# Varying a minibinder against a PPOX class F420-dependent oxidoreductase

The target is a PPOX class F420-dependent oxidoreductase from Actinomycetes, possibly one domain of the full protein. Its site combines a strand, a largely polar loop and helix, and a stretch rich in hydrophobic residues and prolines.

Target sequence: MSGMPRELRDLIVSGPMAHLSTINPDGSPQVTVIWIGLDGDDLVSGHMSRQVKLRNIERDPRVVLSFDAPRVPGVFLNEYAVLRARTAVEPSDDAWNLLNRLAKVYMSPDAEFPAPKGPGYIVRYSVERIGGVGPWASTSR

Starting minibinder, 88 residues: MSKAEELFEKLKNAKDWKEVYALIKELFKEIIKIQDEDAEEGARFAQEMKKHLEKILENGELKVKSEKEAKEAIKALEYAIMYLEMME

A model of the two together, with the target as the first chain:
């Protein structure tokens, strides 16, 4: 419940392509790509506008995140994480700074985030269950 | 015709990288405004813009002044495409 395992935190900061599942008004899923990071112990993502996924989580805060660890040569069972979480959307003057920091991980060390600076939103994820395959999954935690 | 639609028409006809880059930056501002008012319309517009940028990248018909500018343009287009992908 409290704190994510170190191995999961290491995966999160490595820049995995994260797929976020949110709930549409008609109850169907929306799956989108996001960048994820950490703000202290909290899993976060940054957004510059009120995207469909943000509207979805404001209505129903339940989400699932999925992301892979890098494939390891010679290892058949690739590791991945599946997180069940609840979300909060926070208006933030720091959203662009978060995205720019993540751009250095997801794009390249010399990248700048391409959208204009300005106020945006940070989504904060309260992780309720950690699954998948790897040291973070299905333990006494 | 909205400002975003006017800018997108200009983008579709632009051949010079400096013009394309300037239009991309203006369009990001306009798409953010659209999405704040109507999330689905903003997402639809972002996807249309993304498809056009992908065509520019694939066709290679963009006018550039040097090999250095060509490399910069490819990176900038790829970054813009990724951002537009995330705007759903």
């Amino acid at each position: 419940m409290s704190g994510m395992p170190r191995e999961l935190r290491d995966l999160i900061v490595s820049g995995p392509m994260a797929h976020l599942s949110t709930i549409n008004p008609d109850g169907s899923p929306q799956v989108t790509v996001i960048w994820i990071g950490l703000d202290g112990d909290d899993l976060v993502s940054g957004h510059m506008s009120r995207q469909v996924k943000l509207r979805n989580i404001e209505r129903d805060p339940r989400v699932v995140l999925s992301f892979d660890a890098p494939r390891v040569p010679g290892v058949f069972l690739n590791e991945y994480a599946v997180l069940r979480a609840r979300t909060a959307v926070e208006p933030s003057d720091d959203a662009w700074n978060l995205l720019n920091r993540l751009a250095k991980v997801y794009m390249s060390p010399d990248a700048e985030f391409p959208a204009p600076k300005g106020p945006g939103y940070i989504v904060r994820y309260s992780v309720e269950r950690i699954g998948g395959v790897g040291p973070w999954a299905s333990t006494s935690r | 015709m909205s400002k975003a639609e006017e800018l997108f028409e200009k983008l579709k006809n632009a051949k010079d990288w400096k013009e394309v880059y300037a239009l991309i930056k203006e369009l990001f501002k306009e798409i953010i405004k659209i999405q704040d008012e109507d999330a689905e319309e903003g997402a639809r517009f972002a996807q249309e813009m993304k498809k056009h940028l992908e065509k520019i990248l694939e066709n290679g018909e963009l006018k550039v002044k040097s090999e250095k500018e060509a490399k910069e343009a490819i990176k900038a287009l790829e970054y813009a495409i990724m951002y537009l992908e995330m705007m759903e």

Nothing here was measured, as both structures and outcomes were computed. Each variant was made from, and compared with, the running best, initially the starting design. All replacements were in the binder.

## D36T

D36T was predicted to bind more weakly. In helix 2, aspartate had rested against target S49 and hydrogen-bonded to the R50 backbone. Threonine kept only a backbone hydrogen bond to target R55, and its branched side chain may have fitted the helix poorly.

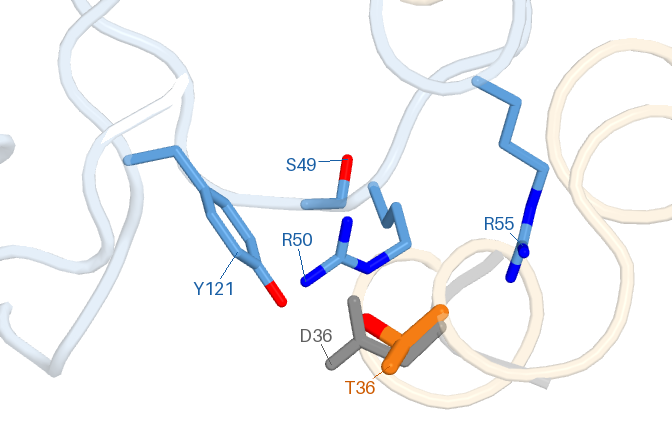
D36T near target S49, R50 and R55, with the old side chain gray, the new one orange and target residues blue. Here and below, any dashes link polar atoms that lie close in one sampled model; the text follows the consensus of the predictions, so the two can differ.

## A39V/E40D

A39V/E40D, in helix 3, gave a poorer predicted binder. Valine extended alanine's contacts with target Q51 and V52 to R50 and R55, and aspartate formed a salt bridge with R55. However, binder Q35 stopped packing against target R50 and Q51, possibly through crowding.

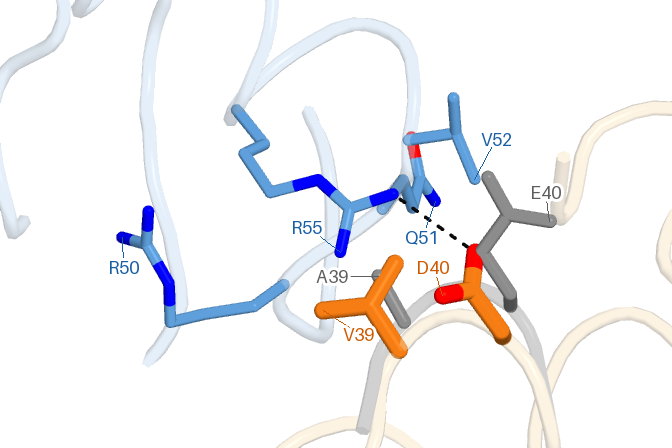
A39V/E40D beside target R50, Q51, V52 and R55.

## M87E/E88M

M87E/E88M left predicted binding about unchanged. In the binder's tail, E87 gained hydrogen bonds to target S49 and Q51, while M88 lost the backbone bonds to target Q30, V52 and K53. Gains and losses may have cancelled.

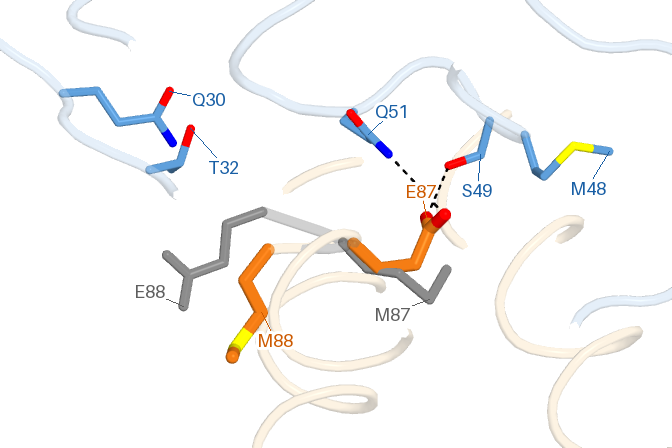
M87E/E88M with target Q30, T32, S49 and Q51.

## M86I

M86I was predicted to bind about equally well. At the end of helix 4, isoleucine covered target V33, I34 and W35 as methionine had, while its backbone hydrogen bond moved from target K53 to Q51. Either hydrophobic shape apparently suited this patch.

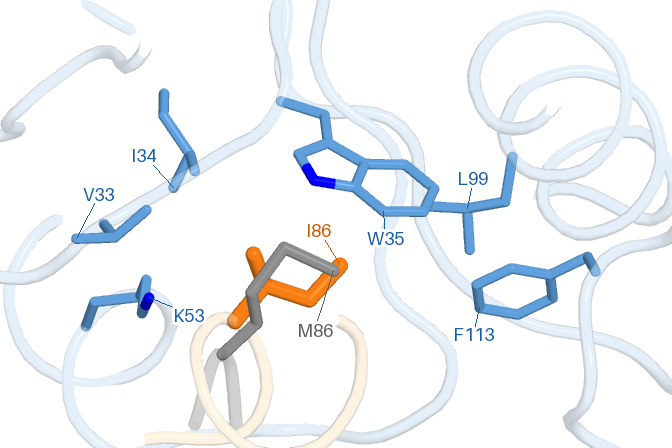
M86I against target V33, I34 and W35.

## E40G/M82Q

With E40G/M82Q, the design was predicted to bind far worse. M82 in helix 4 had nestled against target W35 and M107, which the polar glutamine only grazed. Position 40 had little contact either way, but glycine tends to destabilize helices, so either replacement could have contributed.

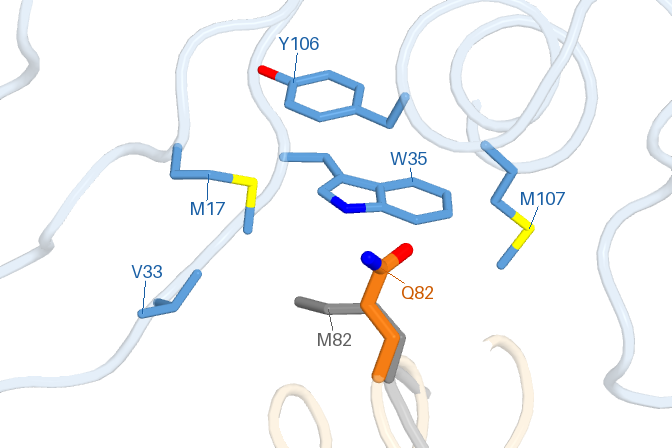
M82Q near target W35, Y106 and M107.

## Y83N

Y83N made a poorer predicted binder. The tyrosine in helix 4 had lain against target F113, P114 and A115, and asparagine no longer reached A115. A small amide probably covered this nonpolar surface less well than a ring.

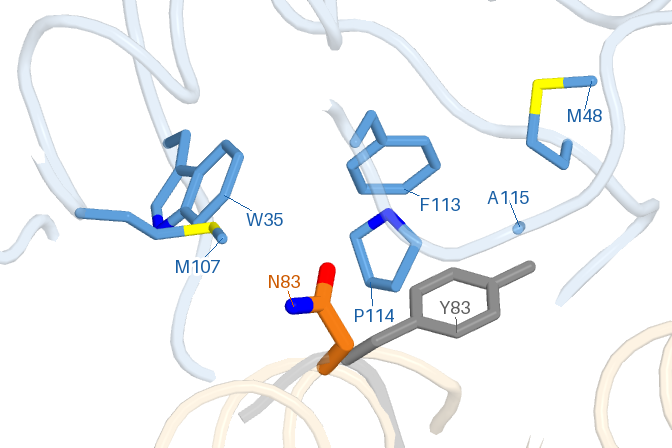
Y83N beside target F113, P114 and A115.

## D36S

Predicted binding held roughly steady with D36S. Serine gave up aspartate's contacts and merely brushed target R55, while binder Y83 gained a hydrogen bond to the target M48 backbone. Aspartate thus seemed dispensable, suggesting that threonine's earlier problem was shape.

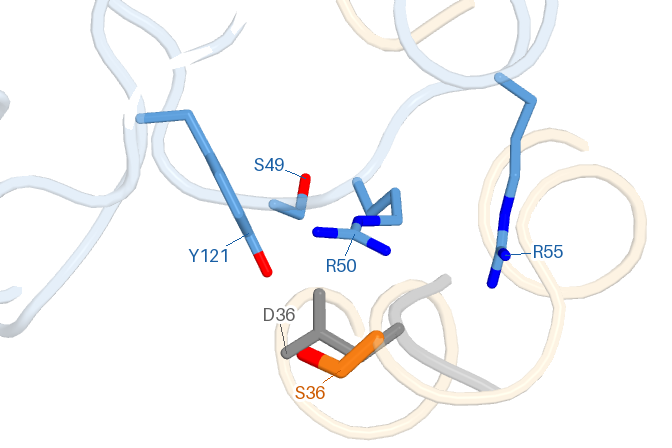
D36S near target S49, R50 and R55.

## M86Y/M87R

M86Y/M87R was a much poorer predicted binder. The complex could not be modelled reliably, leaving no new contacts to interpret. Tyrosine may have been too bulky for target V33, I34 and W35, but the arginine in the tail could also have been responsible.

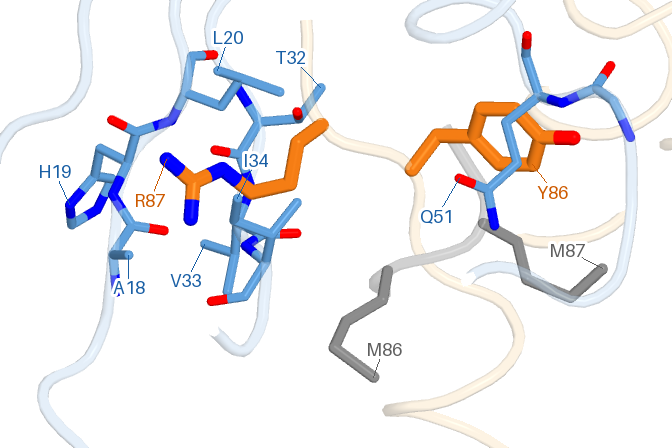
M86Y/M87R laid onto the earlier design's pose, near target V33, I34, R50 and Q51.

## K29N/K75F

K29N/K75F was predicted to bind worse. In helix 2, position 29 still touched target P116. In helix 4, phenylalanine exchanged lysine's salt bridge with target D110 for packing against M107 and S108, and binder Y79 lost its hydrogen bond to S108. Those polar losses may have outweighed the new packing.

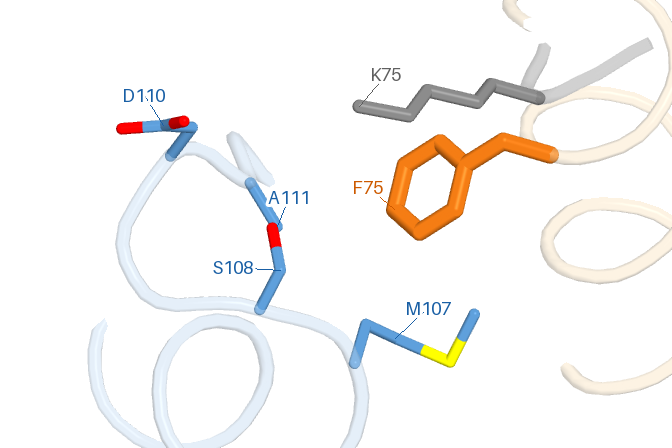
K75F beside target M107, S108 and D110.

## K29A/A39M

The K29A/A39M variant was predicted to bind much more weakly. Alanine still met target P116, while methionine reached target R50 and R55 but left Q51. Binder Q35 lost packing and binder K75 lost its salt bridge, so the longer side chain may have shifted the interface, although K29A was not tested separately.

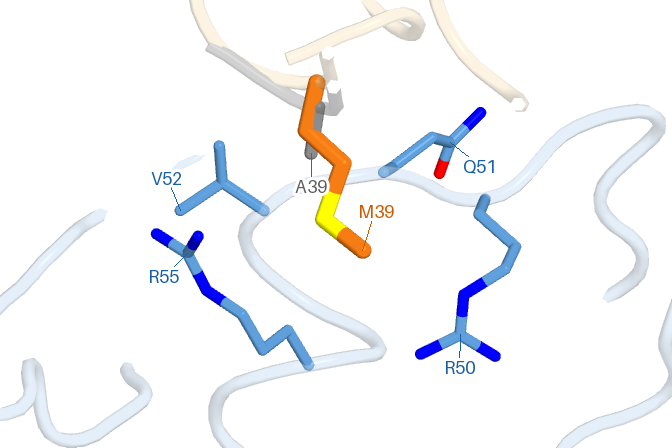
A39M among target R50, Q51, V52 and R55.

## A39T/Y83W

A39T/Y83W yielded a far poorer predicted binder. Threonine added a hydrogen bond to the target R50 backbone, while tryptophan kept target F113 and A115 but lost P114. Binder K75 and Y79 also lost their bonds to target D110 and S108, respectively. Either enlargement might have displaced helix 4.

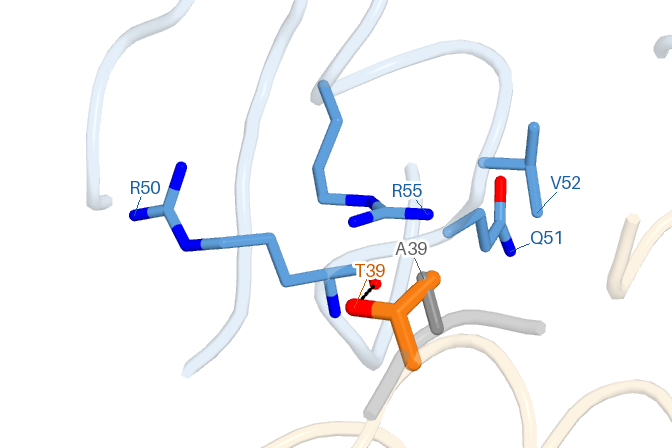
A39T next to target R50, Q51, V52 and R55.

## I32L/Q35D

I32L/Q35D was predicted to bind far worse, and its placement on the target was uncertain. In helix 2, I32 had bridged target S49 and P116, while Q35 had hydrogen-bonded to S49 and lain along R50 and Q51. Altered branching or a shorter, charged side chain could each have spoiled that fit.

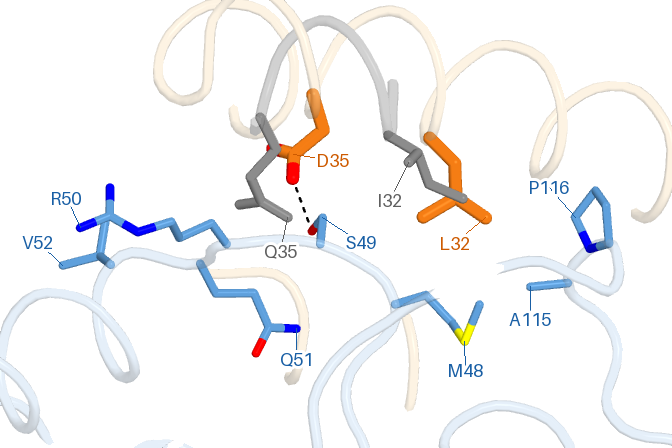
I32L/Q35D with target S49, R50, Q51 and P116.

## A39L/E88D

A39L/E88D was also predicted to bind much more weakly, with no dependable model of the complex. Leucine may have crowded the space beside target Q51 and V52, or aspartate may have disturbed the tail's backbone bonds.

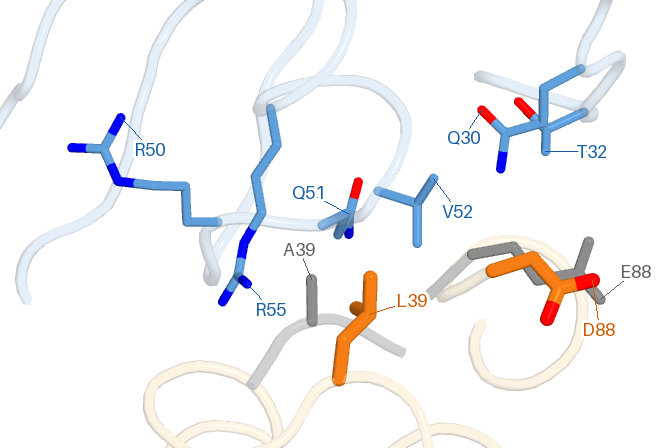
A39L/E88D near target Q30, Q51 and V52.

## V64I/E88Q

V64I/E88Q was predicted to bind more tightly and became the running best. Loop position 64 made no lasting target contact, and Q88 kept the backbone bonds to target Q30, V52 and K53. Elsewhere, binder Y83 gained hydrogen bonds to target Q51 and the M48 backbone, and binder F28 took over its contact with target A115. Removing a charge or adjusting internal packing may have helped, but the effects were not separated.

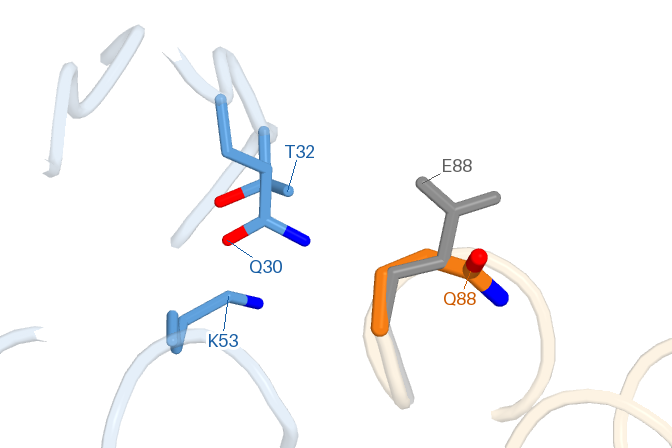
E88Q beside target Q30, T32 and K53.

## H52K

H52K, added to V64I/E88Q, produced a better predicted binder and was carried forward. Neither side chain at this helix 3 position had steady contact with the target, so the effect was presumably indirect. Binder K25 gained contact with target P116 and a hydrogen bond to the A115 backbone, while binder E40 settled against target V52.

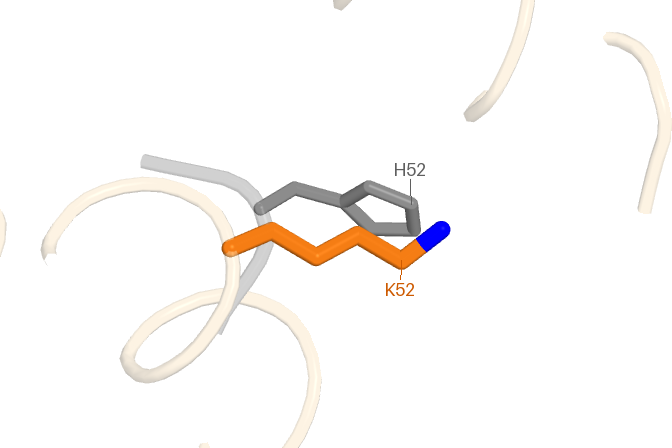
H52K, with no target residue close enough to be drawn.

## Y83Q

Y83Q was predicted to bind more weakly than the running best. Glutamine touched target W35, M107, F113 and P114 but lost tyrosine's hydrogen bonds to target M48 and Q51. As with asparagine, an amide seemed an inadequate substitute for the long aromatic side chain.

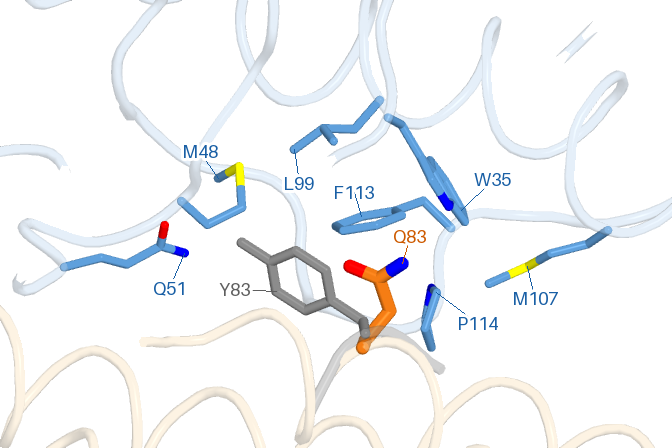
Y83Q among target W35, M48, Q51, M107 and F113.

## F28L/Y79H

F28L/Y79H made little difference to predicted binding. Leucine in helix 2 preserved the packing against target P114 and A115. Histidine in helix 4 kept target M107 but lost A111 and the hydrogen bond to S108.

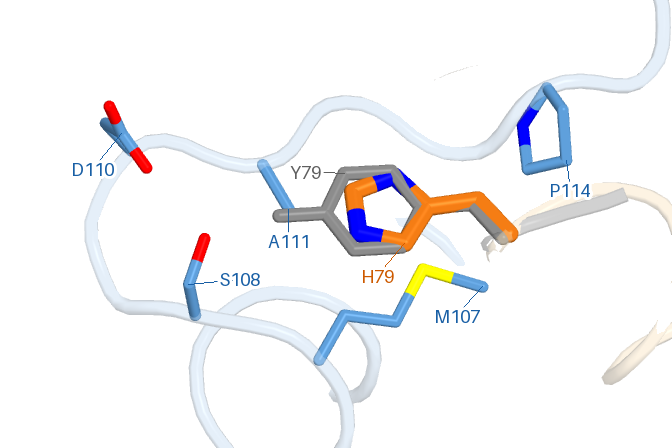
Y79H near target M107, S108 and A111.

## Y79H

Y79H alone was predicted to bind about as well as the running best. Histidine again retained only target M107, suggesting that the S108 hydrogen bond was expendable and that F28L had concealed no large effect.

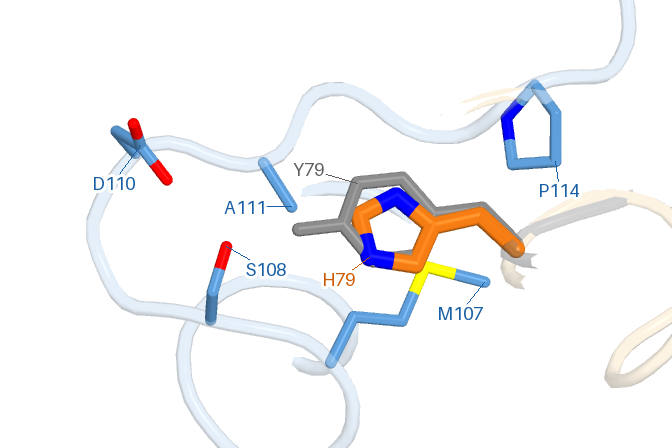
Y79H beside target M107, S108, D110 and A111.

## A39P

With A39P, predicted binding stayed much the same. Proline kept target V52 and added R50 and R55, while binder E40 formed a salt bridge with R55. Its compact ring was apparently accommodated, but the extra contacts brought no clear benefit.

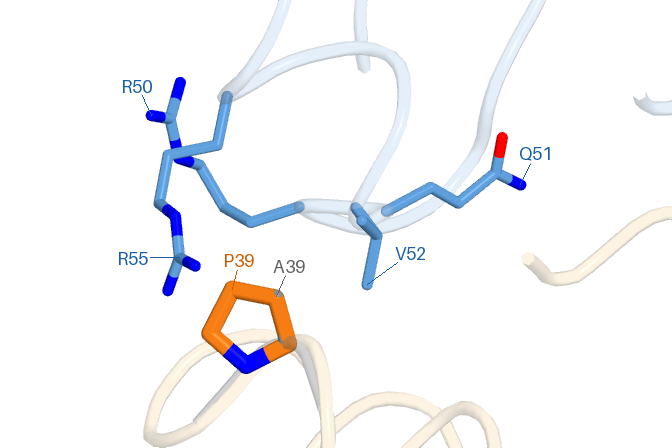
A39P against target R50, V52 and R55.

## The final design and what the target wants

The overall best carried H52K/V64I/E88Q and was predicted to bind far more tightly than the starting design, with a confidently modelled interface.

Final sequence: MSKAEELFEKLKNAKDWKEVYALIKELFKEIIKIQDEDAEEGARFAQEMKKKLEKILENGELKIKSEKEAKEAIKALEYAIMYLEMMQ

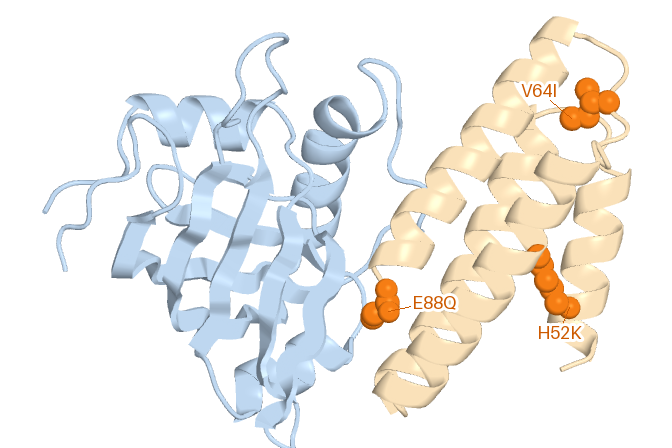
The final complex, with the target pale blue, the binder pale orange and side chains that differ from the start as orange spheres.

The predictions favored a hydrophobic face on binder helix 4: methionine or isoleucine at 86 against target V33, I34 and W35, and methionine at 82 against M107. Binder position 83 did best as tyrosine, whose ring met target F113 while it hydrogen-bonded to M48 and Q51. Position 79 accepted tyrosine or histidine.

Along helix 2, the predictions favored keeping I32 and Q35 against the loop around target S49, with phenylalanine or leucine at 28 beside target P114 and A115. In the final model, binder Y21 hydrogen-bonded to target E112 and binder K25 to the backbone from F113 to A115, though neither was varied. Binder position 36 accepted aspartate or serine, 39 accepted alanine or proline, and Q88 held the tail to the target through its backbone.

The clearest replacements to avoid were threonine at 36 and amides at 83. Branched or long side chains at 39, glutamine at 82, phenylalanine at 75 and tyrosine at 86 also accompanied poorer predictions, but only in paired replacements. Extra contacts at a replaced residue did not reliably improve predicted binding, so each replacement had to be judged across the whole interface.